# Mutating an antibody Fv against a bacterial 2OG-Fe(II) oxygenase

## The starting design

The starting design is an antibody Fv that sits across a helix and a neighbouring strand of its target, a bacterial 2OG-Fe(II) oxygenase.

Target: MVNVRQQWIMWSGQVSEDLIDAIIKEAGPTKNAETFNSQEEVRSSQVAWLTRVPWVLDMLYHYVDFANQAAFKANIYKKADIQYTEYHAEQKGHYGLHHDIDWNRNDGFDRKLSVTIQLSDPSDYEGGLFEFTEVESPEKDACKAKGTVLVFPSYLTHKVNPVTKGTRKSLVAWFEGPKWV

Starting Fv: VH: QVQLLESGGKLVKPGGSLRLSCAASGFTFDDYYMIWIRQAPGKGLEWISYIGFNGSSIIYADSLMGRFTISRDNAKNSLYLQMNSLRTEDTAVYYCARAEILIRGGEALGLLLDHWGQGTLVTVSS VL: DIVMTQSPLSLPVTPGEPASISCRSSQSLVNYAGYNILEWYLQKPGQSPQLLIYLASNRASGVPDRFSGSGSGTDFTLKISRVEAEDAGVYYCMQMYFGPGTFGGGTKVEIK

The predicted pose of the binder on its target:
Amino acid sequence: MVNVRQQWIMWSGQVSEDLIDAIIKEAGPTKNAETFNSQEEVRSSQVAWLTRVPWVLDMLYHYVDFANQAAFKANIYKKADIQYTEYHAEQKGHYGLHHDIDWNRNDGFDRKLSVTIQLSDPSDYEGGLFEFTEVESPEKDACKAKGTVLVFPSYLTHKVNPVTKGTRKSLVAWFEGPKWV
Amino acid sequence: QVQLLESGGKLVKPGGSLRLSCAASGFTFDDYYMIWIRQAPGKGLEWISYIGFNGSSIIYADSLMGRFTISRDNAKNSLYLQMNSLRTEDTAVYYCARAEILIRGGEALGLLLDHWGQGTLVTVSS
Amino acid sequence: DIVMTQSPLSLPVTPGEPASISCRSSQSLVNYAGYNILEWYLQKPGQSPQLLIYLASNRASGVPDRFSGSGSGTDFTLKISRVEAEDAGVYYCMQMYFGPGTFGGGTKVEIK
């Protein structure tokens, strides 16, 4: 028996259809995500930034603050980059194995907690599964459910497997705080 | 021993303002969400608002239309409700409650209102 | 908002007899991990509400085992196997799975 700390917190199917529609409408047109030369795997996705949209930040912080109080106890600010993401089968949409922290950052901030919201119905796509490598991944069907919110420490290595049919839509944000100690 | 004590309820005329307080003791206040619930005379319970541990995660019932503001002061172990533009239908006993976070197998399963105060009566009348 | 509908509105009960209270939600309260995210509260005359049941069927600390909760999805039931005088009061179902939280309209249990 091991009394293991919570490695992630999930709300299965929590976010309403109306709110999902509002997020997608707020995002508008998407663009290709940047390619990272320093990584072993390449990201292929279409993105739009919602960082400057206060109601989206407020909504996301609600979940992140709850998870942080319940499990992680990280020192965070109400400050995040927020990204709407589409993974298209036509582009073999994926995000290779990575974590969300830039250890070379020098401005006194680190990413601390990452949050994702599943915005598309599981029937709209095939593939595109989110997985952790260092910890047990969430149950597959719950993780894929439309409206599922997942919060985890930004240092956890994860990926989005290639989308093989249709389009997977997600909202992701990276909440910041003082540097990790 | 967990204790929650509401205060500040009184008679107020329509259009007036009132600030309610809830003093907490016997637990680590900063580790809990706090909630306001009200009950009009002879009526059922109505959820009003909750607030996260640093005052950041606030949700209100849609029916309030921006007239109420929840806040907390963790240094004073106190929860507040600022009520503006009061109407006769706001007449109620106002309760504060502590919310225990429930998680099983990584699933966030809600908030349990495991301790309630005794309530404070607000009367809005001409 | 999620509408929580309780029946009956009033339930007179003879001491020692069973009681059954229904709660229906306008949306399913079962999540994809199989948890039914519904709570029951009791408000005794002149008192603040108290938590009775969470996750549809789990008794809160100190709640006698004559209280039981059941149900799944949209339909939930609170049962009292042998009603005692101290069980008089108004019973509320409540959800906070979908924000904002909502209470049912209440069921008044009266001892005859």
């Amino acid at each position: 028996m091991v009394n293991v700390r919570q490695q992630w917190i999930m709300w299965s199917g929590q976010v309403s259809e109306d709110l999902i529609d509002a997020i997608i409408k707020e995002a508008g047109p998407t663009k290709n995500a940047e390619t990272f030369n320093s990584q072993e795997e390449v990201r292929s996705s279409q993105v739009a930034w919602l960082t400057r949209v206060p109601w989206v930040l407020d909504m996301l912080y609600h979940y992140v603050d709850f998870a942080n109080q319940a499990a992680f106890k990280a020192n965070i600010y109400k400050k995040a980059d927020i990204q709407y993401t589409e993974y298209h089968a036509e582009q073999k949409g994926h995000y290779g194995l990575h974590h969300d922290i830039d250890w070379n950052r020098n401005d006194g901030f680190d990413r601390k907690l990452s949050v994702t919201i599943q915005l598309s119905d599981p029937s709209d796509y095939e593939g595109g599964l989110f997985e952790f490598t260092e910890v047990e991944s969430p149950e597959k069907d719950a993780c894929k459910a439309k409206g599922t919110v997942l919060v985890f420490p930004s240092y956890l290595t994860h990926k989005v497997n290639p989308v093989t049919k249709g389009t997977r839509k997600s909202l992701v944000a990276w909440f910041e705080g003082p540097k990790w100690v | 021993q967990v204790q929650l004590l509401e205060s500040g309820g009184k008679l107020v005329k329509p259009g007036g303002s009132l600030r309610l307080s809830c003093a907490a003791s016997g637990f680590t206040f900063d580790d809990y969400y706090m909630i306001w619930i009200r009950q009009a005379p002879g009526k059922g319970l109505e959820w009003i608002s909750y607030i996260g541990f640093n005052g950041s995660s606030i949700i209100y019932a849609d029916s309030l239309m921006g007239r109420f503001t929840i806040s907390r002061d963790n240094a004073k172990n106190s929860l507040y409700l600022q009520m503006n533009s009061l109407r006769t239908e706001d007449t109620a006993v106002y309760y504060c409650a502590r919310a225990e976070i429930l998680i099983r197998g990584g699933e966030a399963l809600g908030l349990l209102l495991d301790h309630w105060g005794q309530g404070t009566l607000v009367t809005v009348s001409s | 908002d999620i509408v929580m509908t309780q029946s009956p509105l009033s339930l007179p009960v003879t001491p020692g007899e069973p009681a059954s209270i229904s709660c229906r939600s306008s949306q399913s309260l079962v999540n994809y991990a199989g948890y039914n995210i519904l709570e029951w509260y009791l408000q005794k005359p002149g008192q603040s509400p108290q938590l009775l049941i969470y996750l549809a069927s789990n008794r809160a600390s100190g709640v006698p085992d004559r209280f039981s909760g059941s149900g799944s999805g949209t339909d939930f039931t609170l049962k009292i196997s042998r009603v005692e005088a101290e069980d008089a009061g108004v019973y509320y179902c409540m959800q906070m799975y979908f924000g904002p939280g909502t209470f049912g309209g209440g069921t008044k249990v009266e001892i005859k």

All structures here are computed, and changes in binding reflect how a prediction model judges each interface, not measurements. The prefixes H: and L: mark the binder's heavy and light chains, numbered sequentially rather than by an antibody scheme. Unprefixed residues, such as the histidine H62, belong to the target.

CDR-H2 lies along the helix at Y61, H62, D65 and Q69, while H:Y33 and H:I101 cover F66. CDR-H3 pairs with the strand through backbone hydrogen bonds to M10. L:Y32 rests on S12, G13, A142 and A145, and L:Y97 meets Q14. Each candidate is made from, and compared with, the best design so far, called the parent.

## Candidate 1: H:I101V, L:I37L

Per the model, these mutations probably boost affinity. In CDR-H3, H:V101 retains isoleucine's contacts with F66 and A70 despite being smaller, and H:F53 now reaches F66 too. L:37 makes no lasting target contact in either form. The trimmed side chain may let its neighbours settle, although neither mutation is tested alone. This becomes the parent.

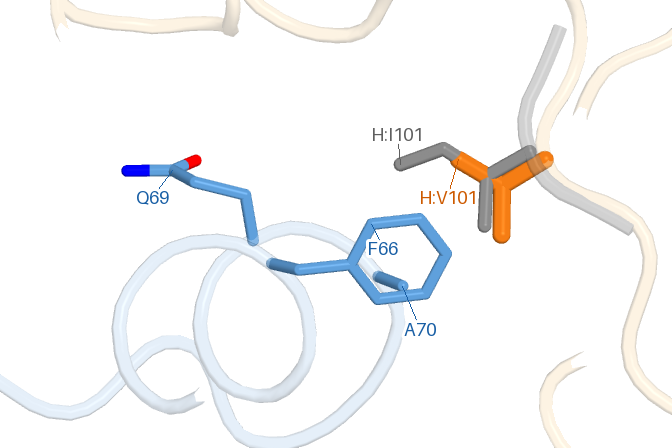
H:I101V beside F66, Q69 and A70, with the old side chain gray, the new one orange and target residues blue. Dashes in these pictures mark polar contacts in a single prediction; some don't hold up in repeat predictions, and the text doesn't count them.

## Candidate 2: H:V101L, L:L37V, L:G99D

This form is predicted to grip the target less tightly. H:L101 covers the same F66 and A70, L:V37 stays off the target, and L:D99 in CDR-L3 only grazes H62. Hydrogen bonds from H:S57 to H62 and from H:E107 to the S12 backbone disappear. Other contacts form, so the cause is unclear. The parent stays.

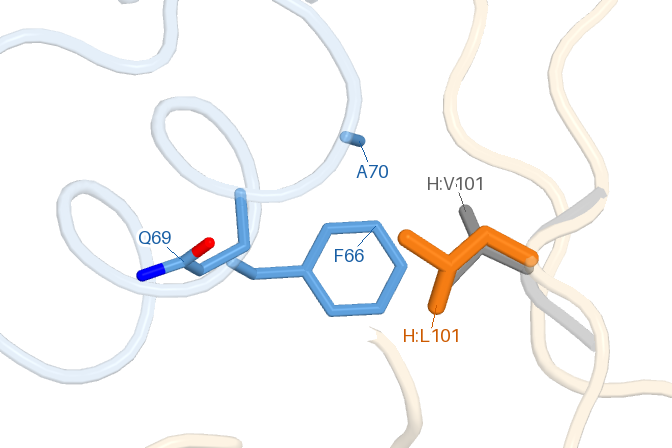
H:V101L beside F66, Q69 and A70.

## Candidate 3: H:S56G, L:Y97F, L:G99F

These mutations probably improve binding, the model predicts. Where glycine offered no contact, L:F99 lays a ring against Q14 and H62, bridging the target's loop and helix. L:F97 still lies against W11 and Q14, bonding to Q14 through its backbone. H:G56 largely gives up serine's hold on Y61 and D65. The new bridge plausibly outweighs that loss, and all three mutations carry forward.

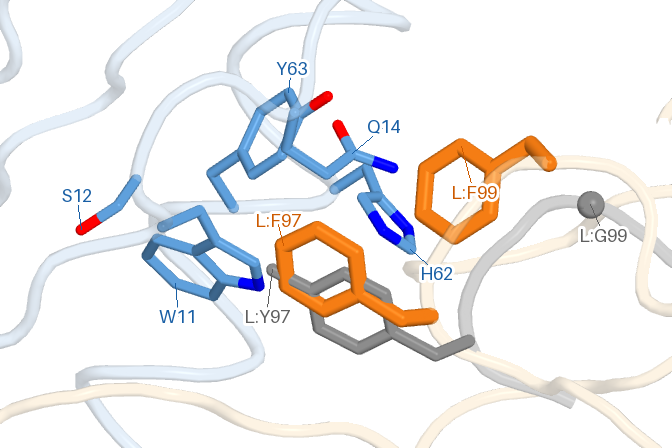
L:Y97F and L:G99F with W11, S12, Q14, H62 and Y63.

## Candidate 4: H:Y33W, H:E107I

This variant is predicted to engage the target less strongly than the parent. H:W33 in CDR-H1 keeps F66 and adds H62. H:I107 leans on M10 but cannot make glutamate's hydrogen bond to S12. Either the lost bond or the bulkier ring could be responsible. Neither mutation is kept.

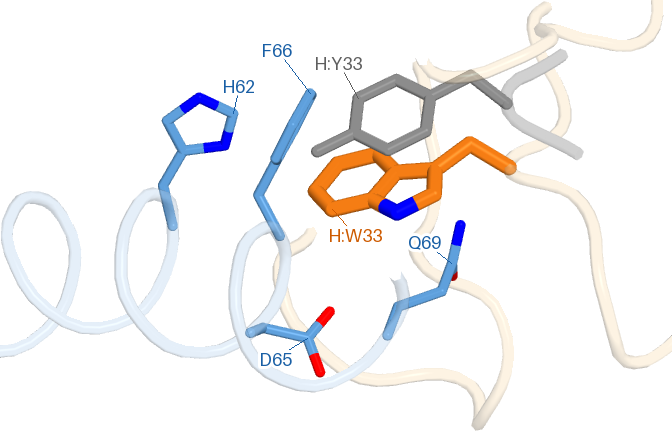
H:Y33W beside H62, D65, F66 and Q69.

## Candidate 5: H:S57G, L:Y32V, L:F99R

Per the model, this combination probably lowers affinity. H:G57 loses serine's packing and hydrogen bonds at H62, leaving a backbone bond to D65. L:V32 in CDR-L1 no longer covers G13. L:R99 bonds to H62 but abandons Q14, breaking the bridge. Any of these losses could matter, and the parent stays.

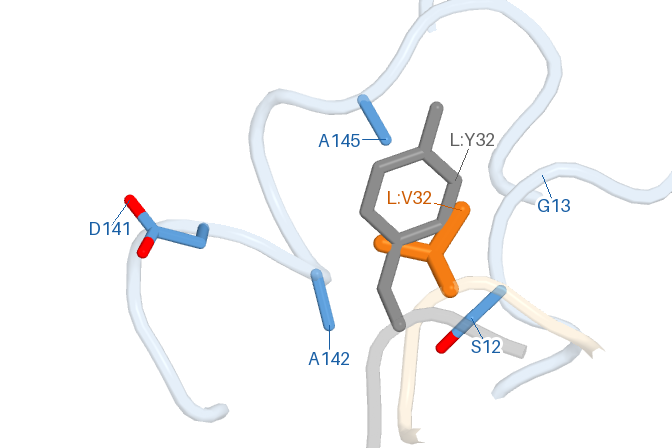
L:Y32V with S12, G13, D141, A142 and A145.

## Candidate 6: H:N54Q, H:I59V, L:Y32E

This form is expected to hold the target less tightly. H:Q54 gains a backbone bond to Q69, but the shorter H:V59 no longer reaches H62. L:E32 loses G13 and A142, and its charge may suit this patch, near the acidic D141, less than a broad ring does. The candidate is set aside.

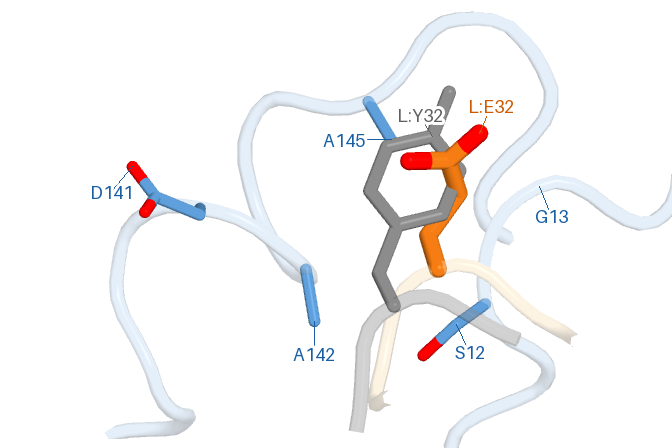
L:Y32E with S12, G13, D141, A142 and A145.

## Candidate 7: H:S57T

H:S57T probably makes no difference to predicted binding. Threonine preserves the hydroxyl, the packing and a hydrogen bond to H62, although the bond to that residue's backbone goes, as does H:Y50's packing there. An extra methyl seems tolerable, but the parent keeps serine.

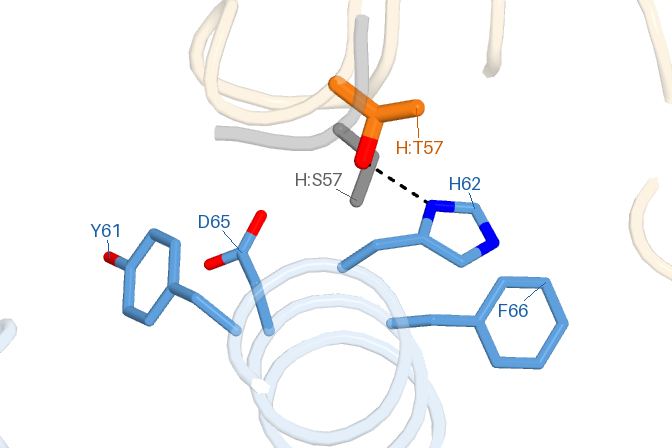
H:S57T beside Y61, H62, D65 and F66.

## Candidate 8: H:Y33R, H:G56Y, H:A108F

This variant is modelled as engaging the target far less strongly than the parent. H:R33 adds hydrogen bonds to Q69 and the F66 backbone, H:Y56 lies against Y61, and H:F108 keeps alanine's contacts with M10, W11 and F66. However, H:F53 and H:I103 leave F66. Extra bulk and charge around that hydrophobic ring may disrupt the fit. The parent stays.

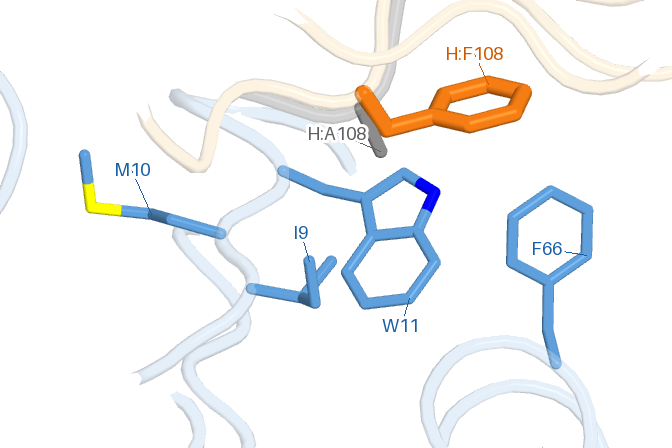
H:A108F with I9, M10, W11 and F66.

## Candidate 9: H:S57Y

Per the model, H:S57Y probably lowers affinity sharply. Tyrosine still bonds to and touches H62, but H:I103 and H:A108 lose F66, and L:F97 loses its backbone bond to Q14. Since threonine is tolerated, the likely problem is size, with a large ring shifting the whole binder. Serine stays.

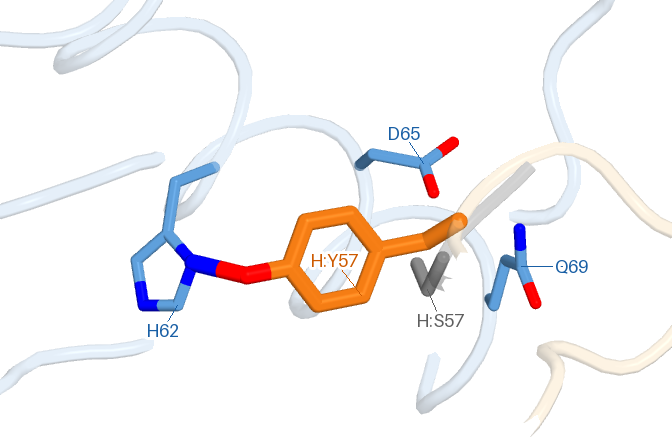
H:S57Y with H62, D65 and Q69, the old binder laid onto the new pose.

## Candidate 10: L:N31D

The L:N31D form is predicted to grip the target far less tightly. Asparagine only brushes S12, and aspartate makes no lasting contact, so local contacts do not explain the drop. H:F53, H:I103 and H:A108 all lose F66, suggesting that the new charge disturbs the loop or the pose. Asparagine stays.

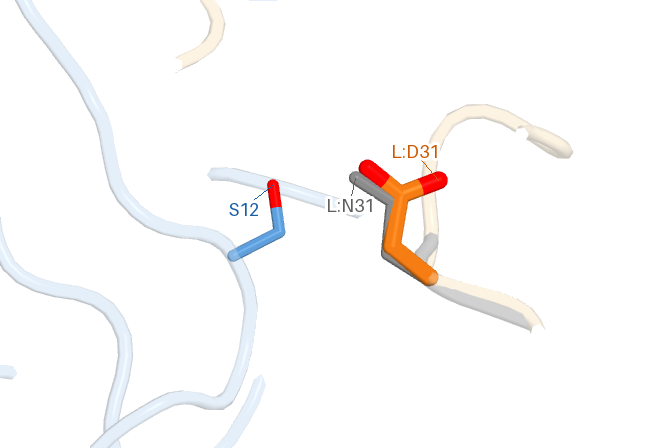
L:N31D near S12.

## Candidate 11: H:Y50K, H:V101I, H:I103P

These mutations probably impair binding severely, according to the prediction. The model cannot place this binder reliably, so no new contacts can be read. In the parent, H:Y50 touches H62, H:V101 touches F66, and H:I103 spans Q6, I9 and F66. Lysine replaces a ring with a charge and proline constrains CDR-H3, so either could be disruptive. None is kept.

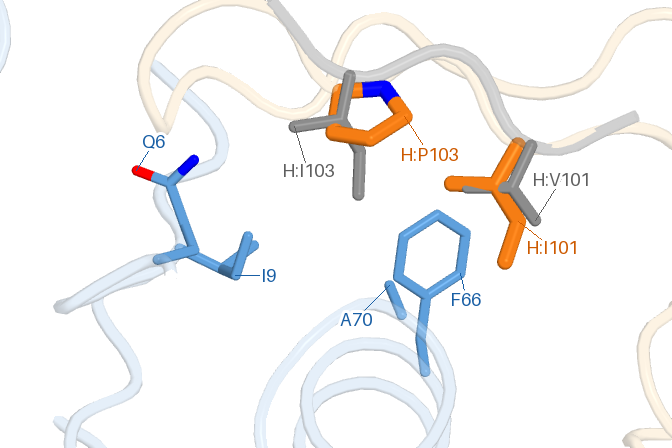
H:I103P and H:V101I with Q6, I9, F66 and A70.

## Candidate 12: L:L37I, L:F97Y, L:F99G

This variant, which restores the starting light chain, is predicted to engage the target less strongly than the parent. L:I37 stays off the target and L:Y97 adds a hydrogen bond to Q14, but L:G99 loses both Q14 and H62. This supports a role for the phenylalanine bridge without isolating it. The parent stays.

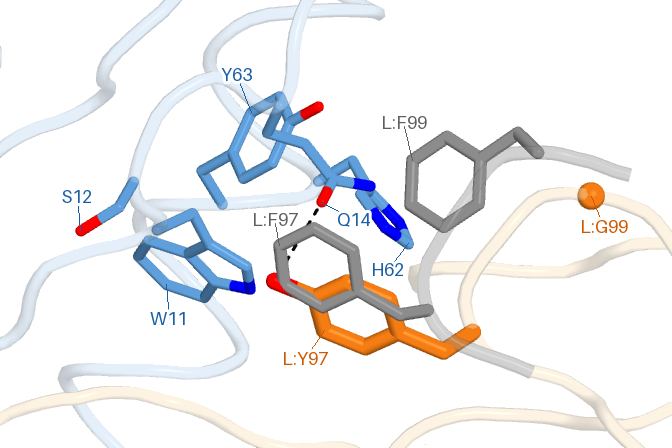
L:F97Y and L:F99G with W11, S12, Q14, H62 and Y63.

## Candidate 13: H:Y33F

Per the model, H:Y33F probably boosts affinity. The ring still sits on F66, having shed a hydroxyl that made no hydrogen bond to the target. H:F53 moves from F66 to A70 and H:S57 gains a bond to the F66 backbone, while H:I103 and H:A108 leave F66. A compact, nonpolar ring seems to suit this spot, consistent with the tryptophan and arginine candidates. This becomes the parent.

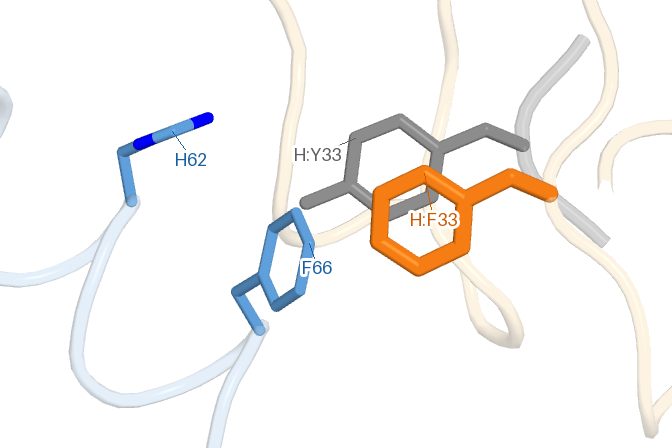
H:Y33F beside H62 and F66.

## Candidate 14: H:N54Q, H:I103P, L:F99L

This form is predicted to hold the target far less tightly. H:P103 leaves Q6 and I9 for A70, L:L99 loses Q14 and H62, and H:Q54 drifts from Q69 towards Y61, A74 and I76. H:S57 also loses its bonds to the helix backbone. The binder appears to slide out of register, and the parent stays.

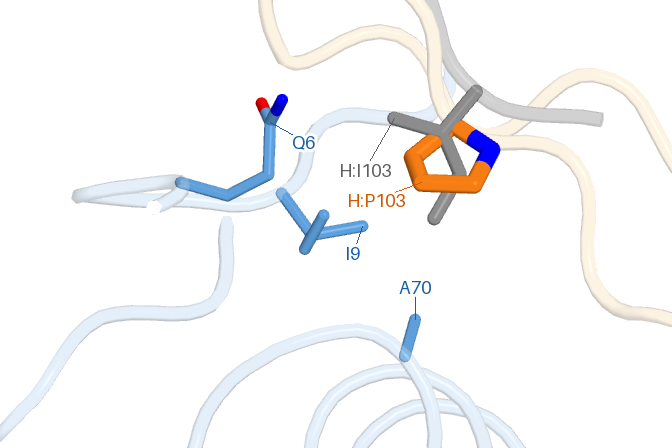
H:I103P with Q6, I9 and A70.

## Candidate 15: H:I58T, H:I103Y, L:Y32N

These mutations probably impair predicted binding greatly. H:T58 loses a marginal touch on H62, and H:Y103 keeps Q6 but loses I9. The small, polar L:N32 touches S12 and A145 but no longer D141 or A142. Poorer coverage of both the strand and this patch may explain the drop. None is kept.

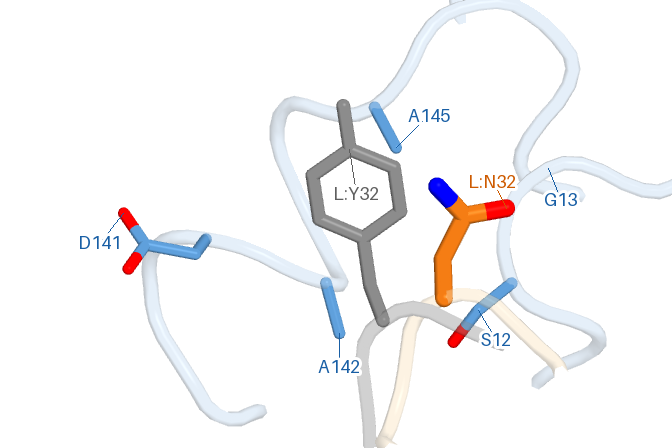
L:Y32N with S12, G13, D141, A142 and A145.

## Candidate 16: H:V101F, H:G105I, L:F99Y

This variant is expected to engage the target far less strongly than the parent. H:F101 extends from F66 to W11 and A70, while H:I105, like glycine, only skims Q6 and W8. L:Y99 trades firm contact with Q14 and H62 for glancing touches. Crowding, lost loop flexibility or the weakened bridge could each contribute. The parent stays.

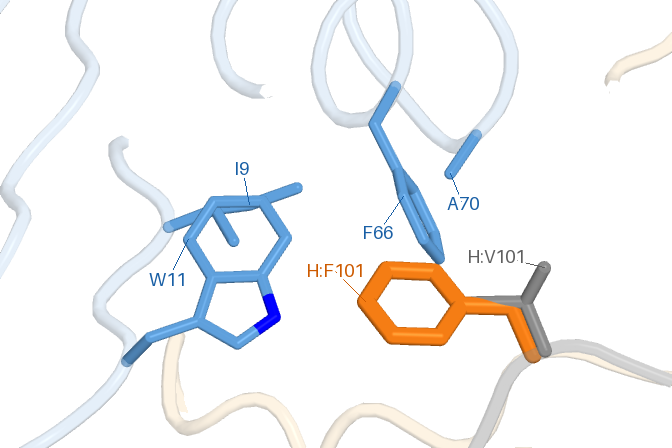
H:V101F with I9, W11, F66 and A70.

## The final design

Candidate 13 is the best overall, carrying H:Y33F, H:S56G, H:I101V, L:I37L, L:Y97F and L:G99F. Its interface is confidently modelled, and it is predicted to bind far better than the starting design.

Final Fv: VH: QVQLLESGGKLVKPGGSLRLSCAASGFTFDDYFMIWIRQAPGKGLEWISYIGFNGGSIIYADSLMGRFTISRDNAKNSLYLQMNSLRTEDTAVYYCARAEVLIRGGEALGLLLDHWGQGTLVTVSS VL: DIVMTQSPLSLPVTPGEPASISCRSSQSLVNYAGYNLLEWYLQKPGQSPQLLIYLASNRASGVPDRFSGSGSGTDFTLKISRVEAEDAGVYYCMQMFFFPGTFGGGTKVEIK

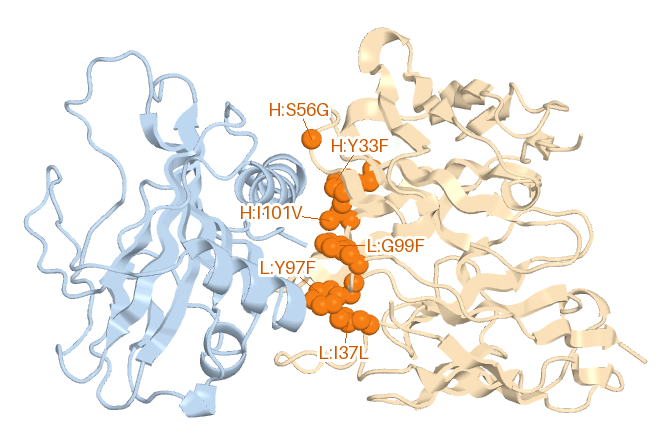
The final complex, with the target pale blue, the binder pale orange and side chains that differ from the start as orange spheres.

## What this target wants

On the helix, the predictions favor compact hydrophobic cover for F66, from phenylalanine at H:33 and valine at H:101. At H62 they favor a small hydroxyl side chain at H:57, supported by H:Y50 and H:I59.

Along the strand and adjoining loop, the best design keeps backbone bonds from H:G106 and H:A108 to M10, the aliphatic H:I103 on I9, and the polar H:E107 at S12. Its light chain supplies rings: L:Y32 over A142 and A145, L:F97 on W11 and Q14, and L:F99 between Q14 and H62.

The clearest things to avoid are tyrosine at H:57 and aspartate at L:31, each tested alone. Proline at H:103, bulkier residues around F66, and replacing L:Y32 or L:F99 also accompany weaker predicted binding, though only in combinations. Overall, the predictions favor side chains that fit the existing pose over larger ones that merely add contacts.